# A nanobody on the helical face of a RelE/ParE-family toxin

## The surface and the starting interface

The binder covers a mostly helical surface on the target. Two kinds of chemistry sit side by side there. One is a nonpolar patch, built from the target's Leu4, Phe6, Leu14, Ala15, Val18, Leu36, Leu40 and Ile41. The other is charged: Arg11, Arg33 and Arg37, with Asp34 and Glu45 as acidic counterparts. The target is a type II toxin-antitoxin system toxin of the RelE/ParE family, from Hyphomicrobiales.

Target sequence: MARLLFTQAARADLADAVNWYDTHAPHVVPQFRDALRSALIRIAENPKQFPPALKNTRRALLRRFPYILVFREMHDAVYVVAVFHTSRDPLIWKRRS

The binder is a nanobody, numbered sequentially along the chain shown rather than by an antibody scheme.

Starting binder sequence: QVQLQESGGGLVQPGGSLRLSCAASGSIISSLDVGWYRQAPGKQRELVAAIFTSGSTNYADSVKGRFTISRDNAKNTVYLQMNSLKPEDTAVYYCTALDPRRFEAYWGQGTQVTVSS

A model of the two together, with the target as the first chain:
Amino acid sequence: MARLLFTQAARADLADAVNWYDTHAPHVVPQFRDALRSALIRIAENPKQFPPALKNTRRALLRRFPYILVFREMHDAVYVVAVFHTSRDPLIWKRRS
Amino acid sequence: QVQLQESGGGLVQPGGSLRLSCAASGSIISSLDVGWYRQAPGKQRELVAAIFTSGSTNYADSVKGRFTISRDNAKNTVYLQMNSLKPEDTAVYYCTALDPRRFEAYWGQGTQVTVSS
Repeated sequence: MARLLFTQAARADLADAVNWYDTHAPHVVPQFRDALRSALIRIAENPKQFPPALKNTRRALLRRFPYILVFREMHDAVYVVAVFHTSRDPLIWKRRS
Repeated sequence: QVQLQESGGGLVQPGGSLRLSCAASGSIISSLDVGWYRQAPGKQRELVAAIFTSGSTNYADSVKGRFTISRDNAKNTVYLQMNSLKPEDTAVYYCTALDPRRFEAYWGQGTQVTVSS
């Protein structure tokens, strides 16, 4: 199991997503958090099962939710660098390290 | 640092029962979303049951009515009561957790459940 860490920007992305659901569909928040947990565990177990993306990253789509986790495998850990809604401009995260 | 320790797996006959335990250290269990996943040989890992910080629960369709997830805050432990076990329930069962404030995930080493005549 790889150690899994979040950049500050990715934590903010997740907080925004949870807040949006908590405001607009609070009964969905447990399902979103379950989908997130499932994705994080699969990433930590085998990051290479996910398709590559730009800047030496990979993408994982949350099951049943329109959110993508963008992560980078580093020497000592896997870093989630962005979380964004599939309808948003993918360039939003490209300037992140 | 949060650690999860599973116990309670074993060999049981079809129709039997087992109770799995997931004891947490390094965090208070009620502050985590806790779930059980299972993986049979050659299959993908699948959600079995989850209990959220709110106390609400979620179950896979294949286990509804047979399995019950619960939390004992005094013992810092989550349980999975598995009744009416079938050979199809044979798998390694993993306790998993998410800290919903930090978005950090944790994973136990797994406990084997074997349902066989």

At the start, the binder's Asp33 in CDR1 forms a salt bridge with the target's Arg33, and framework Arg45 forms another with Glu45. Phe52 in CDR2 lies against Pro30 and Asp34. In CDR3, Leu98 covers Arg33 and Arg37, while Phe103 reaches Phe6, Leu14, Ala15, Val18 and Leu36. All structures and binding outcomes described here are computed predictions, not laboratory results.

## CDR3 and CDR1 against the target's arginines

The first candidate carries one replacement, Glu104 to Arg in CDR3. It scores below the reference, which is still the starting design. Glu104 has no lasting contact with the target, and with Arg104 the model finds no dependable placement for the binder. The target's Arg11 is nearby, so a second positive charge here is probably unwelcome.

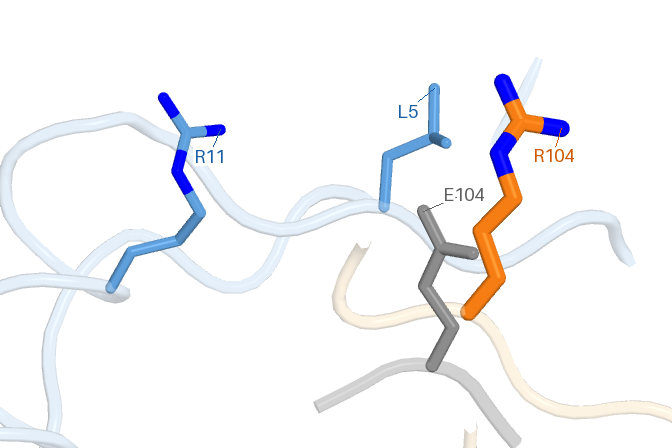
Glu104 to Arg near the target's Leu5 and Arg11, with the old side chain gray, the new one orange and target residues blue. These views use one predicted model apiece and draw its polar contacts as dashes; the discussion ignores those that don't recur across predictions.

Next comes Leu98 to Gln, also in CDR3, tested on the same reference. This candidate is expected to be a weaker binder. Leu98 rests on the target's Arg33 and Arg37, and no reliable contact replaces that packing. A likely reason is that polar Gln gives up nonpolar surface that Leu supplies.

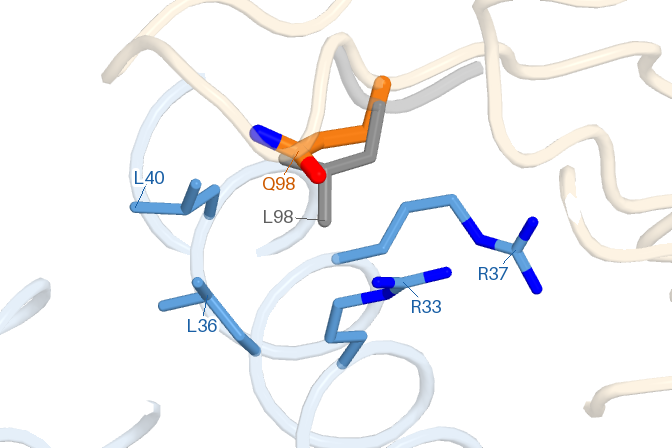
Leu98 to Gln, laid onto the earlier design's pose, with the target's Arg33, Leu36, Arg37 and Leu40.

Two replacements come together in the following candidate: Asp33 to Tyr in CDR1 and Thr53 to Trp in CDR2. The pair is computed to be unfavorable relative to the unchanged reference. Asp33 had its salt bridge with the target's Arg33, and Thr53 a hydrogen bond to the same residue; neither new side chain has a trustworthy position. Tyr cannot supply the negative charge of Asp, which may explain part of the loss, but the two effects are not separated.

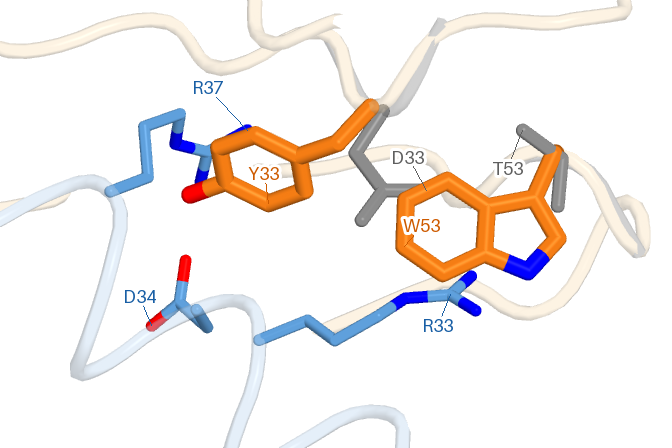
Asp33 to Tyr and Thr53 to Trp, laid onto the earlier design's pose, with the target's Arg33, Asp34 and Arg37.

The next candidate combines Asn58 to Lys in CDR2 with Phe103 to Val and Glu104 to Tyr in CDR3. It scores below the reference, which again stays as it was. Asn58 only grazes the target's Asp34 and Glu104 has no steady partner, whereas Phe103 covers Phe6, Leu14, Ala15, Val18 and Leu36. Val is much smaller than Phe and probably fills less of that patch, though the share of each replacement is unknown.

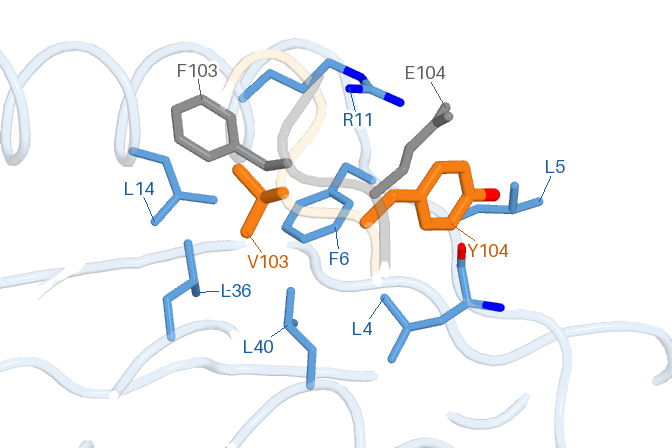
Phe103 to Val and Glu104 to Tyr, laid onto the earlier design's pose, near the target's Phe6, Arg11, Leu14 and Leu36.

## CDR3 across the nonpolar patch

Ser56 to Thr in CDR2 is now paired with Glu104 to Asp in CDR3. This candidate scores far above the reference and takes its place, so both replacements carry forward. Position 56 has no steady target contact before or after. Asp104, by contrast, forms a salt bridge with the target's Arg11 that Glu104 did not make. Leu98 also gains packing on Leu36, while Phe103 loses Phe6 and the binder's Arg102 now sits close to the like-charged Arg11. The new charge pairing is the plausible source of the gain, but Thr56 was never tested apart from it.

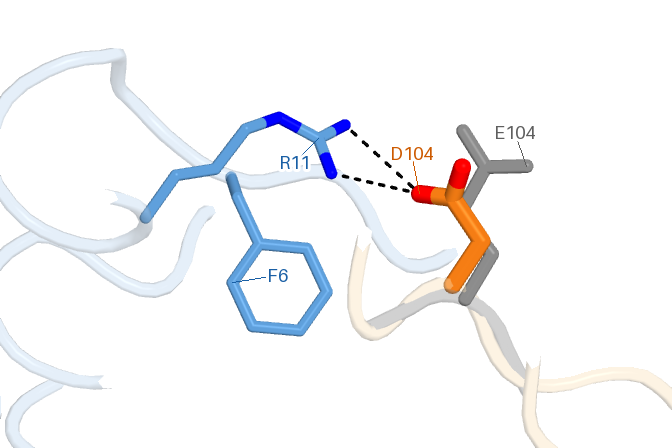
Glu104 to Asp, with the target's Phe6 and Arg11.

On this new reference, Ser31 to Ala in CDR1 is joined by Leu98 to His in CDR3. The candidate is expected to be a much weaker binder, and the reference stands. Ser31 has no steady contact to lose, while Leu98 packs against the target's Arg33, Leu36 and Arg37. The model no longer settles on one arrangement. His is more polar than Leu and so probably a poorer cover for this surface, as Gln also appeared to be, though Ala31 could contribute.

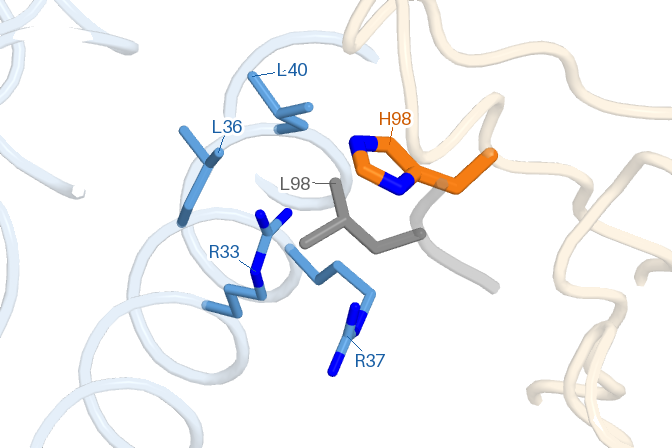
Leu98 to His, with the target's Arg33, Leu36, Arg37 and Leu40.

Ala105 to Met, in CDR3, is a single replacement. It scores above the reference and becomes the new one. Ala105 touches only the target's Leu40; Met105 reaches Leu4, Arg37, Leu40 and Ile41. Elsewhere, framework residues Tyr37, Gln39 and Gln44 gain hydrogen bonds to Arg37, Glu45 and Gln49, while Thr96 loses one to Arg37 and Leu98 loses its packing on Leu36. The larger nonpolar side chain likely pays off by covering more of the patch.

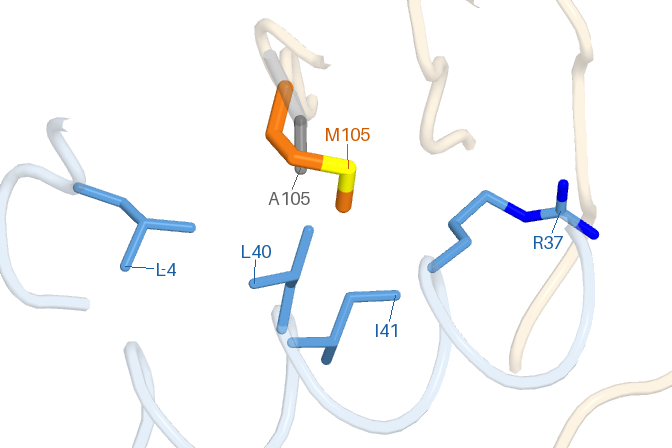
Ala105 to Met, with the target's Leu4, Arg37, Leu40 and Ile41.

Phe103 to Pro is tested next, alone, with Met105 in place. The candidate is computed to be strongly unfavorable, and the reference holds. Phe103 covers the target's Leu14, Ala15, Val18 and Leu36, and the variant has no dependable pose in which Pro103 could do the same. Pro lacks the large aromatic ring, which probably matters on so broad a nonpolar surface.

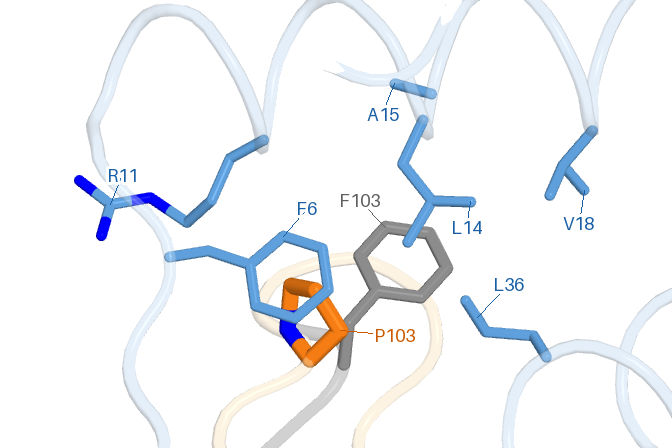
Phe103 to Pro, with the target's Phe6, Arg11, Leu14, Ala15, Val18 and Leu36.

At the other end of CDR3, Thr96 to Leu is also tried by itself. It scores far below the reference, which is kept. Thr96 lies against the target's Arg37 and Ile41, and no reliable contacts are predicted for Leu96. Leu is bulkier than Thr and has no hydroxyl group; either difference could be at fault, and the contacts do not say which.

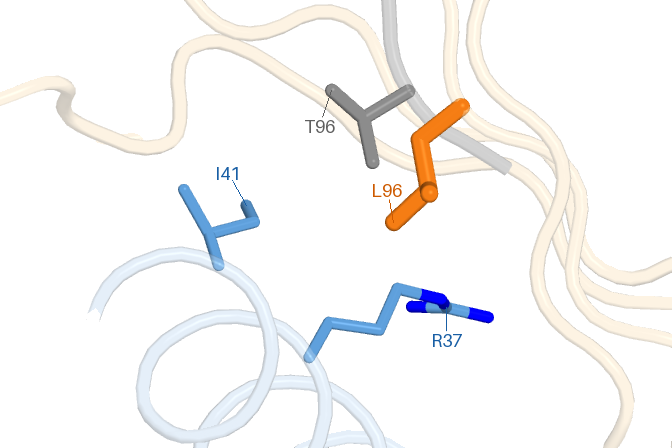
Thr96 to Leu, with the target's Arg37 and Ile41.

Three CDR3 positions change in the next candidate: Leu98 to His, Phe103 to Arg and Met105 to Ala. It is expected to be a far weaker binder than the reference. Leu98 packs on the target's Arg33 and Arg37, Phe103 on Leu14, Ala15, Val18 and Leu36, and Met105 on Leu4, Arg37, Leu40 and Ile41. None of this is reliably rebuilt. The set removes nonpolar bulk at three places at once, a probable cause that cannot be divided among them.

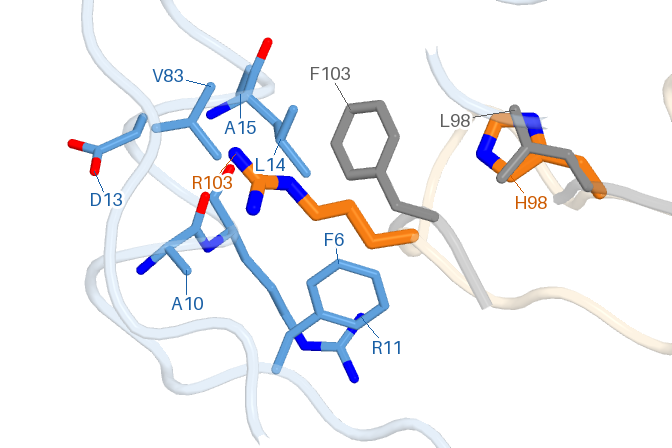
Leu98 to His and Phe103 to Arg, laid onto the earlier design's pose, with the target's Phe6, Arg11, Asp13, Leu14 and Ala15.

Another triple follows: Thr56 to Ser in CDR2, with Asp104 to Glu and Met105 to Gly in CDR3. This one, too, is computed to be strongly unfavorable, so the reference remains. Thr56 has no steady contact, but Asp104 holds the salt bridge with the target's Arg11 and Met105 spreads over Leu4, Arg37, Leu40 and Ile41. Glu keeps the charge but is longer than Asp, and Gly has no side chain to pack. Both changes may hurt, in unknown proportion.

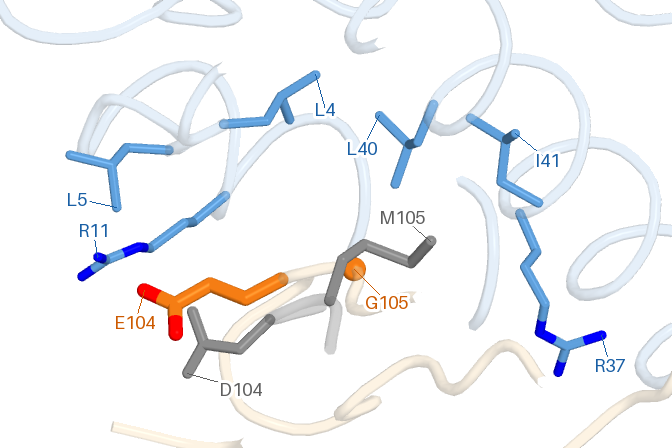
Asp104 to Glu and Met105 to Gly, with the target's Leu4, Arg11, Arg37, Leu40 and Ile41.

Phe103 to Pro returns, this time alongside Asn58 to Phe in CDR2. The candidate scores far below the reference. Asn58 makes only slight contact with the target's Asp34, and Phe103 has the same nonpolar partners as before. Since Pro103 alone gave an equally large predicted loss, it probably accounts for much of this one; what Phe58 does by itself stays open.

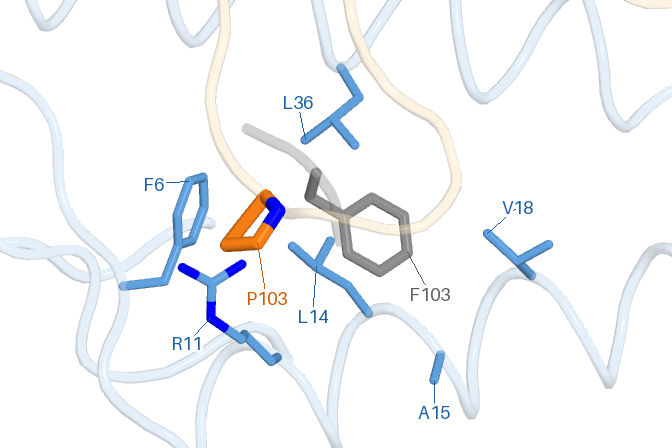
Phe103 to Pro, laid onto the earlier design's pose, with the target's Phe6, Arg11, Leu14, Ala15, Val18 and Leu36.

## CDR1 and CDR2 beside Arg33, Asp34 and Arg37

Attention moves to CDR1 with Gly35 to Trp, a lone replacement. It is expected to be a much weaker binder, and the reference does not change. Gly35 lies close to the target's Arg37 with hardly any contact, and the model offers no convincing position for Trp35. So large a side chain is probably too big for the space beside Arg37.

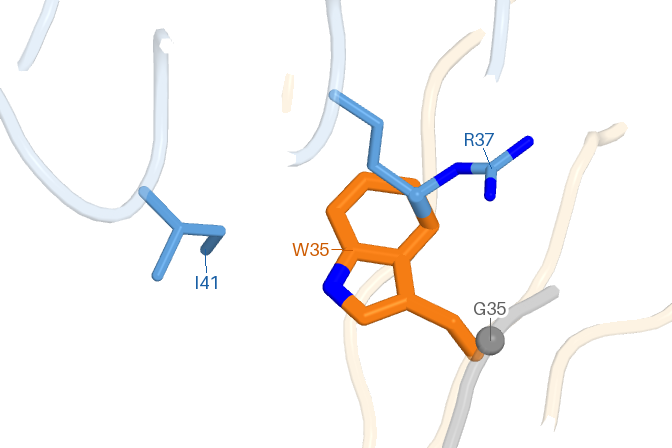
Gly35 to Trp, with the target's Arg37 and Ile41.

Gly35 to Ala is next, combined with Phe52 to Tyr in CDR2 and Leu98 to Met in CDR3. The candidate scores above the reference, and all three replacements carry forward. Ala35 now packs on the target's Arg37. Tyr52 keeps Phe52's contacts with Pro30 and Asp34 and adds a hydrogen bond to Asp34. Met98 keeps Arg33 and Arg37 and also covers Leu36. Each change adds a plausible contact through small size, a polar hydroxyl or nonpolar reach, but nothing here isolates their contributions.

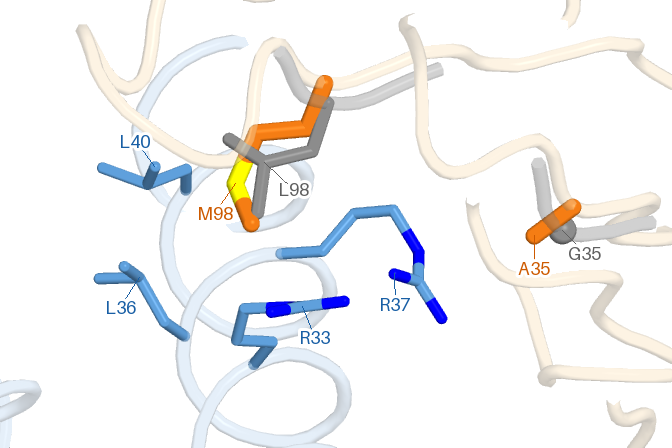
Gly35 to Ala and Leu98 to Met, with the target's Arg33, Leu36, Arg37 and Leu40.

Asp33 to Tyr is now tried on its own in this improved reference. It is computed to be strongly unfavorable and is not kept. The salt bridge between the binder's Asp33 and the target's Arg33 has no dependable successor. With no companion replacement to blame, loss of the negative charge is the likeliest explanation.

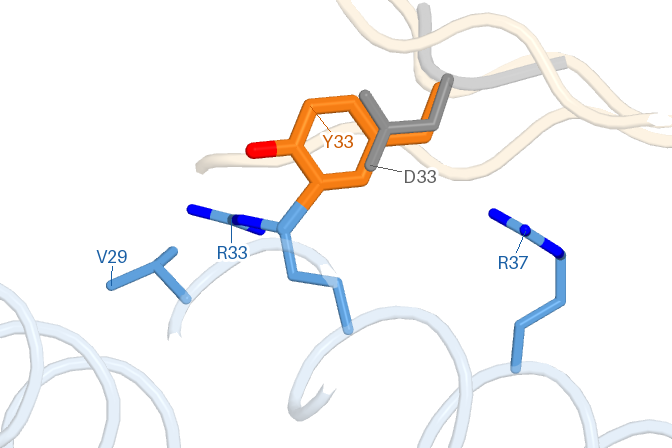
Asp33 to Tyr, with the target's Val29, Arg33 and Arg37.

Asp33 changes again in the next candidate, to Asn, together with Tyr52 to Leu. The pair scores far below the reference. Asn is close to Asp in size but neutral, so it cannot form the salt bridge with the target's Arg33; Leu52 cannot make Tyr52's hydrogen bond to Asp34. Either loss could matter, and the predicted binding position is no longer reliable.

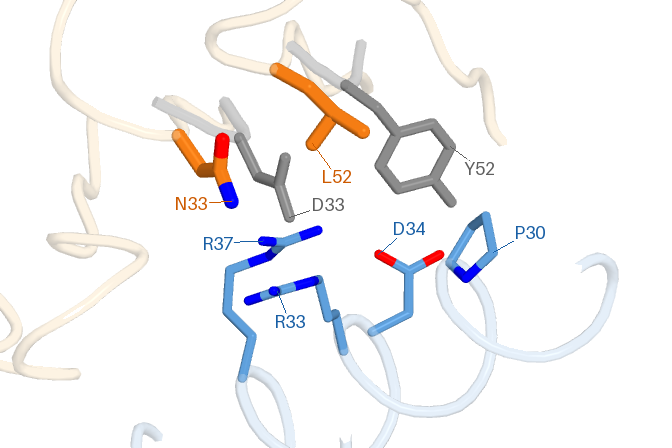
Asp33 to Asn and Tyr52 to Leu, with the target's Pro30, Arg33, Asp34 and Arg37.

The following candidate places charges at two positions, Tyr52 to Arg and Met98 to Asp. It is expected to be a far weaker binder, although here the model does give a clear pose. Arg52 forms a salt bridge with the target's Asp34, packs on Pro30 and hydrogen-bonds to its backbone, but sits near the like-charged Arg37. Asp98 pairs with Arg37 yet gives up Met98's packing on Arg33, Leu36 and Arg37. Pro100 trades its packing on Arg33 for a backbone hydrogen bond, while Tyr37's hydrogen bond to Arg37 and Thr96's packing on it disappear. Lost nonpolar cover may outweigh the new charge pairs, but the contacts alone do not settle why the drop is so large.

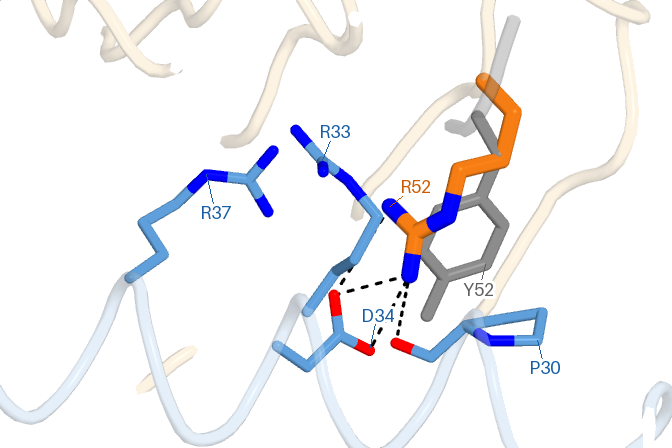
Tyr52 to Arg, with the target's Pro30, Arg33, Asp34 and Arg37.

## CDR3 once more, from Thr96 to Met105

Met98 to His and Met105 to Ala are made together. The result is computed to be strongly unfavorable, and the reference stays. Met98 covers the target's Arg33, Leu36 and Arg37, and Met105 covers Leu4, Arg37, Leu40 and Ile41; no reliable contacts take over. The shared loss of nonpolar surface is the probable reason, with no way to apportion it.

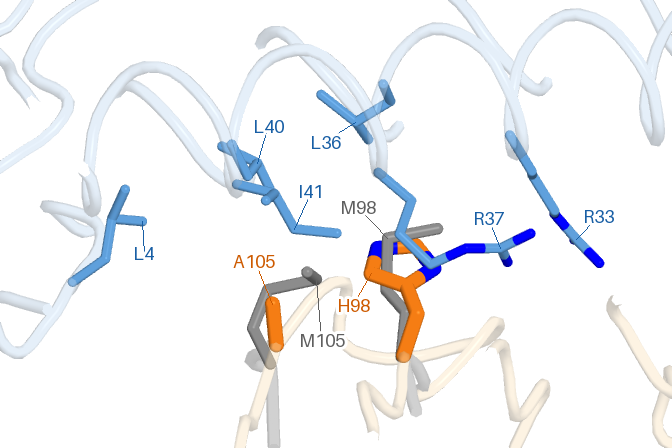
Met98 to His and Met105 to Ala, with the target's Leu4, Arg33, Leu36, Arg37, Leu40 and Ile41.

Thr96 to Ser and Arg102 to Lys form the last candidate. It scores level with the reference, so neither replacement is adopted. Ser96 keeps only a faint contact with the target's Ile41 and loses the packing on Arg37. Lys102 preserves the backbone hydrogen bond to Arg11 without the close approach of like charges, and Leu47 gains packing on Asp34. These small gains and losses may simply offset one another.

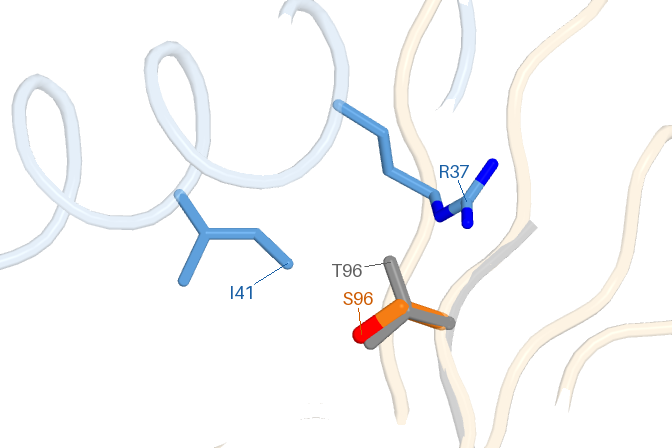
Thr96 to Ser, with the target's Arg37 and Ile41.

The best design overall is therefore the reference that entered this last comparison. It differs from the start by Gly35 to Ala, Phe52 to Tyr, Ser56 to Thr, Leu98 to Met, Glu104 to Asp and Ala105 to Met, and it scores far above the starting design.

Final binder sequence: QVQLQESGGGLVQPGGSLRLSCAASGSIISSLDVAWYRQAPGKQRELVAAIYTSGTTNYADSVKGRFTISRDNAKNTVYLQMNSLKPEDTAVYYCTAMDPRRFDMYWGQGTQVTVSS

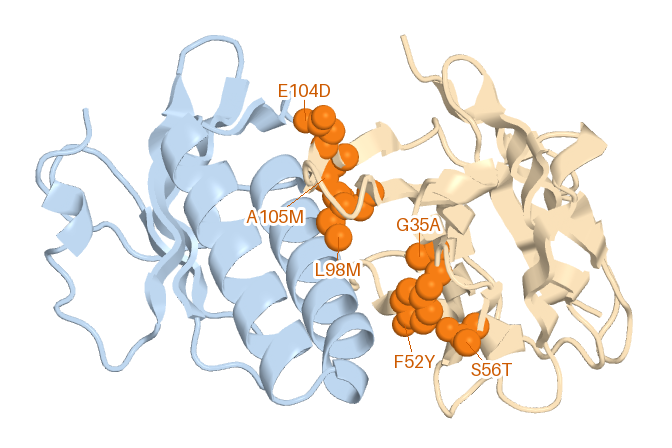
The whole final complex, with the target pale blue, the binder pale orange and the side chains that differ from the start as orange spheres.

## What this target wants from a binder

The predictions favor a binder that covers the nonpolar patch with CDR3 and meets the target's arginines with well-placed acids. Position 103 wants a large aromatic side chain: Phe is kept throughout, and Pro alone brings a large predicted loss. Position 105 wants nonpolar length, since Ala to Met is favorable by itself. Position 98 suits Leu or Met. Gln alone is unfavorable there, and His and Asp appear only in losing combinations.

For charge, Asp33 facing the target's Arg33 looks hard to replace, as Tyr alone costs a great deal. Asp104 facing Arg11 is favored over Glu, though each comparison of the two includes other changes, and Arg there is unfavorable alone. A salt bridge is no guarantee, however: the candidate with Arg52 and Asp98 gains two and is still predicted to be much weaker.

Near Arg37, small side chains are the safer choice. Trp35 and Leu96 are each strongly unfavorable alone, while Ala35 sits in a favorable combination and Ser96, tested with Lys102, is roughly neutral. Tyr52 is a reasonable choice beside Pro30 and Asp34, but its benefit was never isolated. The effects of positions 53, 56 and 58 remain unresolved for the same reason.